# Designing a minibinder for a bacterial GspH domain protein

The target is a bacterial general secretion pathway GspH domain-containing protein.

Target sequence: MAVMTLFVTMAMPRFRDKLDLDLKRQARMLSGTIRFLYNQAAVKNKTYRLHYDLDKQTYWVESSAKHIRLSETTHSKSPWDKDEKPKSSFTEDKEFLKKPVELRKKIKFKDIKTEASSLPITSGAAYTHFFPHGYAEQTQIRLETEKGKIFTIVVQPLTGMAKVYDHDLKE

Starting binder sequence: EHEHEHEQEKEFKALLQELDQMAVKLYNEFMAVFEDDDDDDDDDDDDEEEDEFYNQYLDDMDEIAERAREVKRERERERERQ

Every structure here is computed rather than measured, and each reported effect rests on how a structure prediction model scores the interface.

## 1. Design Y54D/M61Y

Q: Binder Y54 rests against target R28 and hydrogen bonds to S31, while binder M61 lies across target R35, F36 and N39. What does Y54D/M61Y do?

A: The predicted effect is strongly negative. The starting binder remains the reference, the best design so far and the base for the next mutations. The model cannot place this variant reliably, so contacts offer no explanation.

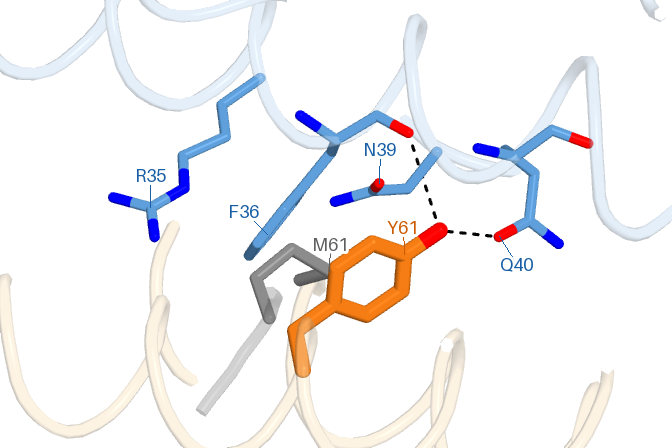
M61Y near target R35, F36, N39 and Q40, with the old side chain gray, the new one orange and target residues blue. Throughout, dashed lines are the polar contacts of just the one model drawn; the text goes by what most predictions agree on, which may be fewer bonds.

## 2. Design Y54W/Y57I

Q: Next to Y54, binder Y57 covers target G32 and hydrogen bonds to its backbone. How does Y54W/Y57I fare?

A: It is far inferior by the score and is dropped. W54 still meets target R28 but loses the S31 hydrogen bond, and I57 makes no lasting contact. Glycine leaves an exposed patch of helix that a flat ring may cover better than a branched side chain, though either mutation could be responsible.

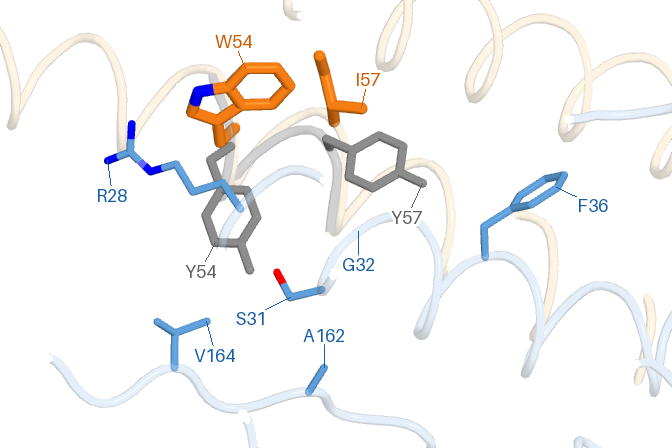
Y54W/Y57I with target R28, S31, G32 and F36.

## 3. Design Y27H/E50D

Q: Binder Y27 touches target T33, F36 and L97 and hydrogen bonds to T33. Binder E50 forms a salt bridge with target R25. What follows from Y27H/E50D?

A: The modelled interface deteriorates sharply, and the reference stands. D50 keeps the salt bridge, whereas H27 retains only target F36. The smaller, more polar ring probably fills this largely hydrophobic patch poorly.

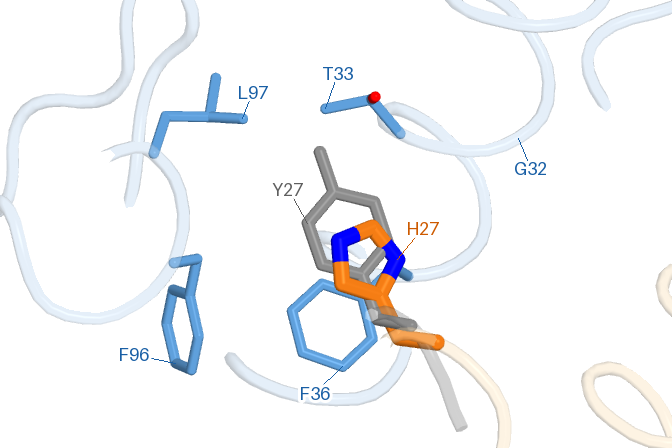
Y27H beside target T33, F36, F96 and L97.

## 4. Design M31Q/M61W

Q: Binder M31 only grazes target M29, T33, Y59 and L97, while M61 sits against target R35, F36 and N39. What happens with M31Q/M61W?

A: The predicted effect is large and negative, so neither is kept. Q31 loses touch, W61 holds only target F36, and the binder moves, breaking its D20 hydrogen bond to target Q40. Both designs with a ring at 61 fare badly, hinting that flexible methionine fits better, although each has a second mutation.

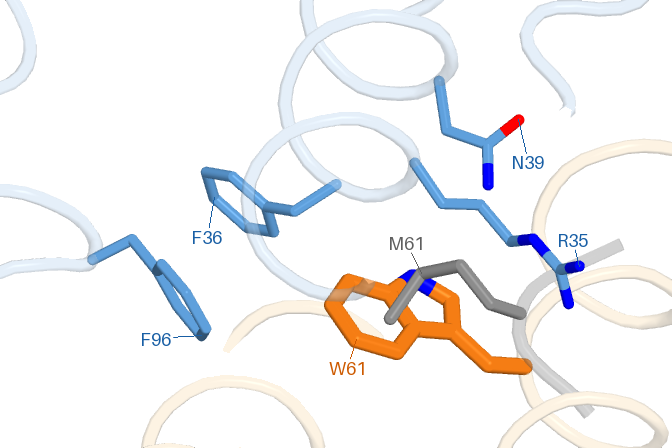
M61W among target R35, F36, N39 and F96.

## 5. Design Y27F/D43N

Q: Y27F removes the hydroxyl from the binder ring that hydrogen bonds to target T33, and D43N neutralizes a loop residue that brushes target R25. Does the pair matter?

A: The score is about level, and the reference is unchanged. F27 keeps target T33, F36 and L97 and adds F96, while N43 makes no persistent contact. Set beside the histidine design, this suggests that the hydrophobic ring matters more than the hydrogen bond.

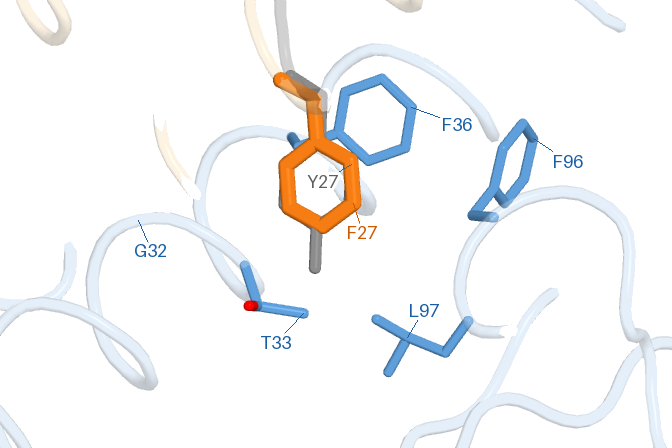
Y27F with target T33, F36, F96 and L97.

## 6. Design L58R/K72P

Q: Binder L58 leans on target R35, and binder K72 hydrogen bonds to the backbone of target A42. What is the effect of L58R/K72P?

A: The design is inferior by the score and is set aside. R58 still touches target R35 but puts two positive charges together, and P72 loses the hydrogen bond. Charge repulsion and a proline within the second helix are both plausible costs.

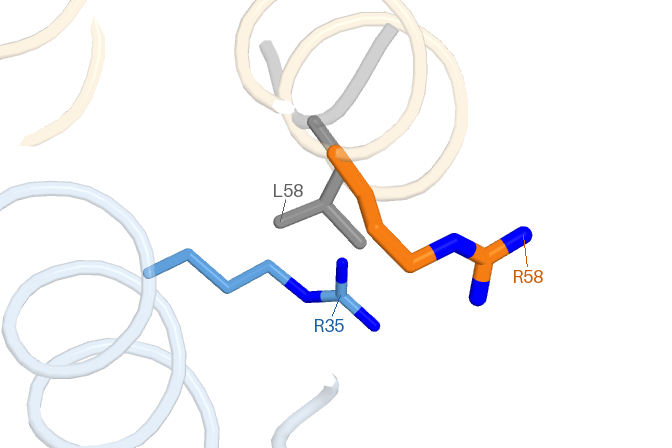
L58R next to target R35.

## 7. Design Y27F/D41P

Q: Binder Y27 lies on target T33, F36 and L97, and binder D41 is a loop residue with no regular target partner. What comes of Y27F/D41P?

A: The predicted effect is neutral, and neither mutation is adopted. F27 again adds target F96, and P41 makes no stable contact. A loop probably accommodates proline more easily than a helix does.

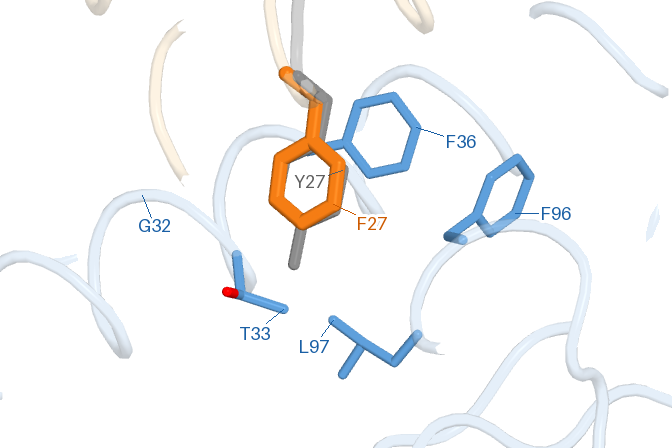
Y27F near target G32, T33, F36, F96 and L97.

## 8. Design A23V/E50P/Y57L

Q: Binder A23 just reaches target F36 and Q40, E50 pairs with target R25, and Y57 covers target G32. How does A23V/E50P/Y57L compare?

A: The modelled interface deteriorates greatly, so the reference stays. V23 meets target F36 and F96, but P50 and L57 both lose contact, and binder Y27 leaves target T33. Proline may distort the second helix, and an aliphatic residue at 57 again fails to cover G32, but the causes cannot be separated.

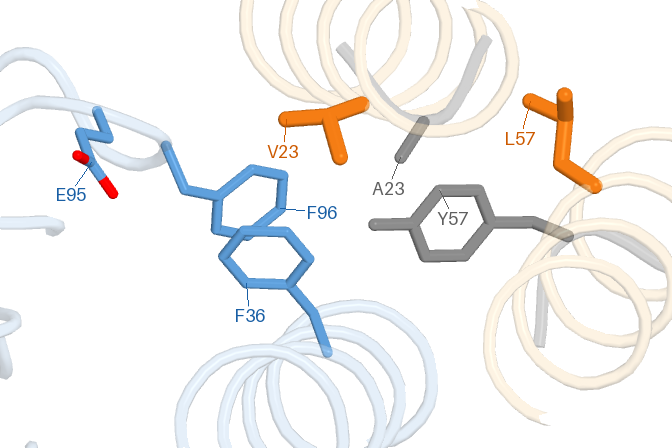
A23V and Y57L with target F36, E95 and F96, the old binder laid onto the new pose.

## 9. Design Y27F/D51G/A68M

Q: Binder Y27 hydrogen bonds to target T33, D51 forms salt bridges with target K24 and R28, and A68 skims target V43. What does Y27F/D51G/A68M bring?

A: It is roughly equal by the score and is not carried forward. F27 behaves as before, G51 gives up both salt bridges, and M68 settles against target V43. Binder D47 now pairs with target R28, so a neighbouring acid may cover for the loss.

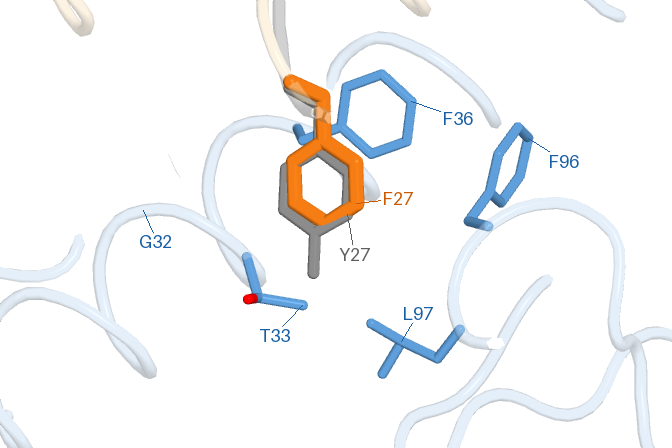
Y27F against target T33, F36, F96 and L97.

## 10. Design D20Y/A23F/D43A

Q: Binder D20 hydrogen bonds to target Q40, touches V43 and forms a salt bridge with K44. Binder A23 lightly contacts target F36 and Q40, and D43 brushes target R25. What about D20Y/A23F/D43A?

A: The predicted effect is heavily negative, and all three are discarded. The binder repositions, with Y20 at target E95 and F96, F23 on target M29, T33, F36, F96 and L97, and A43 out of contact. Binder Y27 loses target T33 and F36, so F23 appears to take over its site while the polar anchor at 20 disappears.

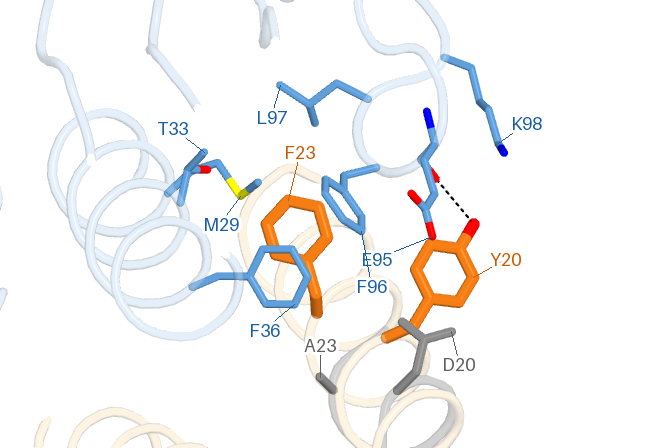
D20Y/A23F with target M29, T33, F36, E95, F96 and L97, the old binder laid onto the new pose.

## 11. Design V24T/A65N

Q: Binder V24 sits against target F36 and F96, and binder A65 against target N39. What results from V24T/A65N?

A: The modelled interface improves, and this design becomes the reference. T24 only lightly touches target F36, Q40 and F96, while binder A23 closes on F36. N65 contacts target Y38 and N39, with a backbone hydrogen bond involving N39. A small polar residue may suit this polar edge, though neither mutation is tested alone.

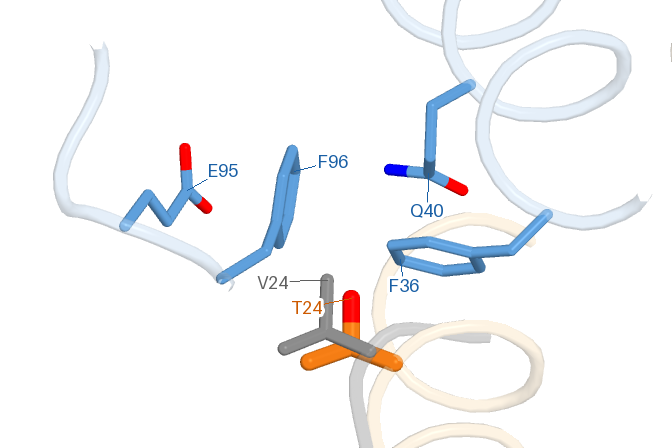
V24T near target F36, Q40, E95 and F96.

## 12. Design F34S/E50G/D62N

Q: Binder F34 spans target R25, R28 and M29. Binder E50 now forms salt bridges with target R25 and R28, and D62 with target R35. How does F34S/E50G/D62N fare?

A: The score hardly moves, and the reference holds. S34 keeps target M29 and a backbone hydrogen bond with R104, G50 only grazes target R28, and N62 hydrogen bonds to target R35. The contacts do not explain why so much can go, but these salt bridges seem dispensable, which points further toward Y27H as the problem in design 3.

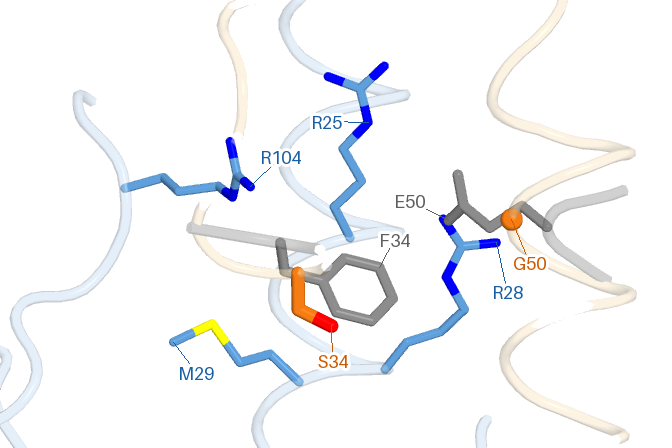
F34S/E50G with target R25, R28, M29 and R104.

## 13. Design D37E/N65D

Q: Binder D37 forms salt bridges with target K18 and R104 but lies near acidic target D22. Binder N65 touches target Y38 and N39. What does D37E/N65D change?

A: The predicted effect is negligible, so neither is retained. E37 keeps only a faint contact with target R104, while D65 stays on target Y38 and N39 and gains a salt bridge with R35. The changes may offset each other, or both may matter little.

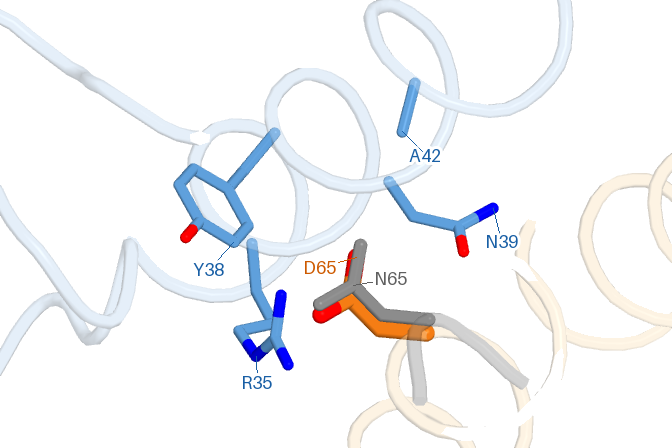
N65D among target R35, Y38, N39 and A42.

## 14. Design L19G/N65F

Q: Binder L19 has no consistent target contact, while N65 lies against target Y38 and N39. What follows from L19G/N65F?

A: This design is inferior by the score and is not kept. G19 remains out of contact, F65 trades target Y38 for F36, and the binder shifts, pulling its Y27 off target T33. The ring may be too bulky where alanine, asparagine and aspartate fit, or glycine may loosen the first helix.

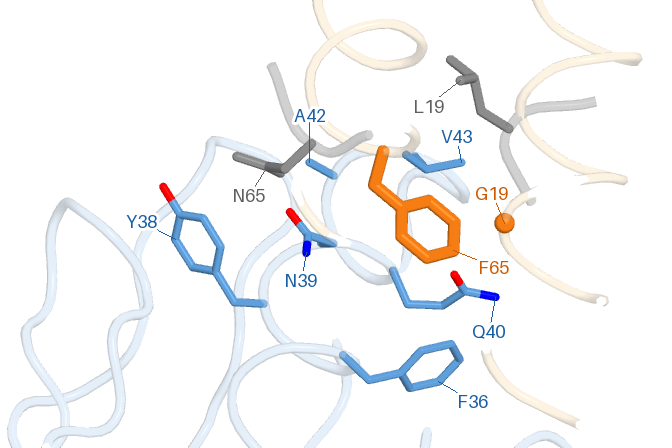
N65F and L19G with target F36, Y38, N39 and V43.

## 15. Design A23M/D37A/D38L

Q: Binder A23 touches target F36, D37 pairs with target K18 and R104 close to D22, and D38 has no stable partner. What is the effect of A23M/D37A/D38L?

A: The predicted effect is positive, making this the new reference. M23 extends across target F36, N39, Q40 and V43. A37 touches target R25 and makes a backbone hydrogen bond with K18. L38 nestles among target D22, R25, Q26, M29 and R104.

The gain plausibly comes from burying more surface and removing negative charge near target D22. Flexible methionine also leaves binder Y27 on target T33, unlike the designs with valine or phenylalanine at 23. No single mutation can be given the credit.

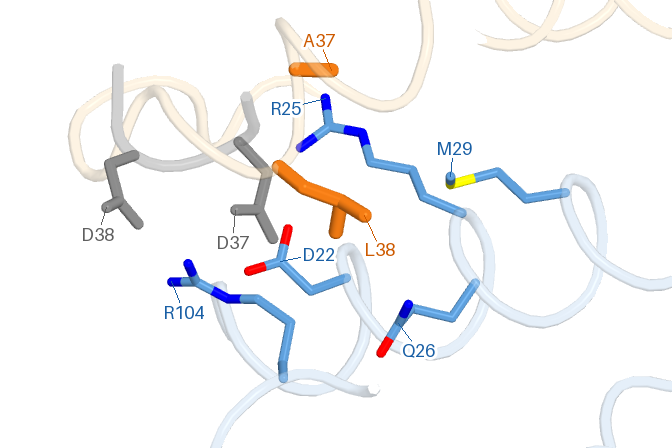
D38L and D37A with target D22, R25, Q26, M29 and R104, the old binder laid onto the new pose.

## 16. Design K25A/Y57F/L58M

Q: Binder K25 does not engage the target, Y57 covers and hydrogen bonds to target G32, and L58 now only skims target R35. How does K25A/Y57F/L58M compare?

A: The modelled interface is about as good as before, and the reference stays. A25 remains unengaged, F57 covers target G32 without the hydrogen bond, and M58 rests on target R35. Together with the isoleucine and leucine designs, this suggests that position 57 needs its ring more than its hydroxyl.

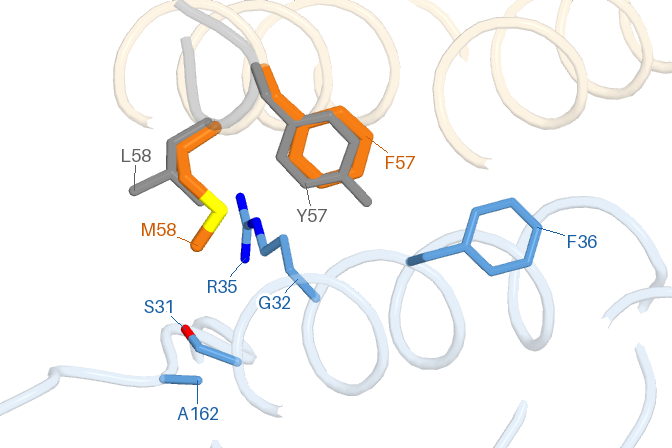
L58M and Y57F near target S31, G32, R35 and F36.

## What this target wants from a binder

The best design is number 15, which carries A23M/V24T/D37A/D38L/A65N. It is superior to the start by the score, and its interface is predicted with confidence.

Final binder sequence: EHEHEHEQEKEFKALLQELDQMMTKLYNEFMAVFEDALDDDDDDDDDEEEDEFYNQYLDDMDEINERAREVKRERERERERQ

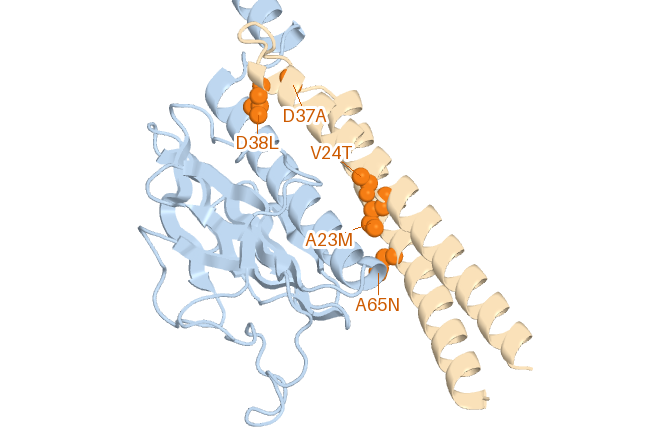
The final complex, with the target pale blue, the binder pale orange and side chains that differ from the start as orange spheres.

The predictions favor two binder helices lying along the target helix that includes R25 through K44. At the centre, they favor tyrosine or phenylalanine at binder 27, against target T33, F36 and L97, and at binder 57, over target G32. Binder Y54, by target R28 and S31, and M61, by target R35 and F36, also look worth keeping, though they are only changed alongside other positions.

Around that core, the favored binder has flexible methionine at 23, threonine at 24, alanine at 37 and leucine at 38, the last reaching target M29 and its neighbours. It keeps D20 by target Q40 and K44 and has a small polar residue at 65 by target N39. The salt bridges from binder 50, 51 and 62 appear less important.

The changes to avoid, all seen in combinations, are bulky rings at binder 20, 23, 61 or 65, histidine at 27, aspartate or tryptophan at 54, aliphatic residues at 57, positive charge beside target R35, and proline within the second helix.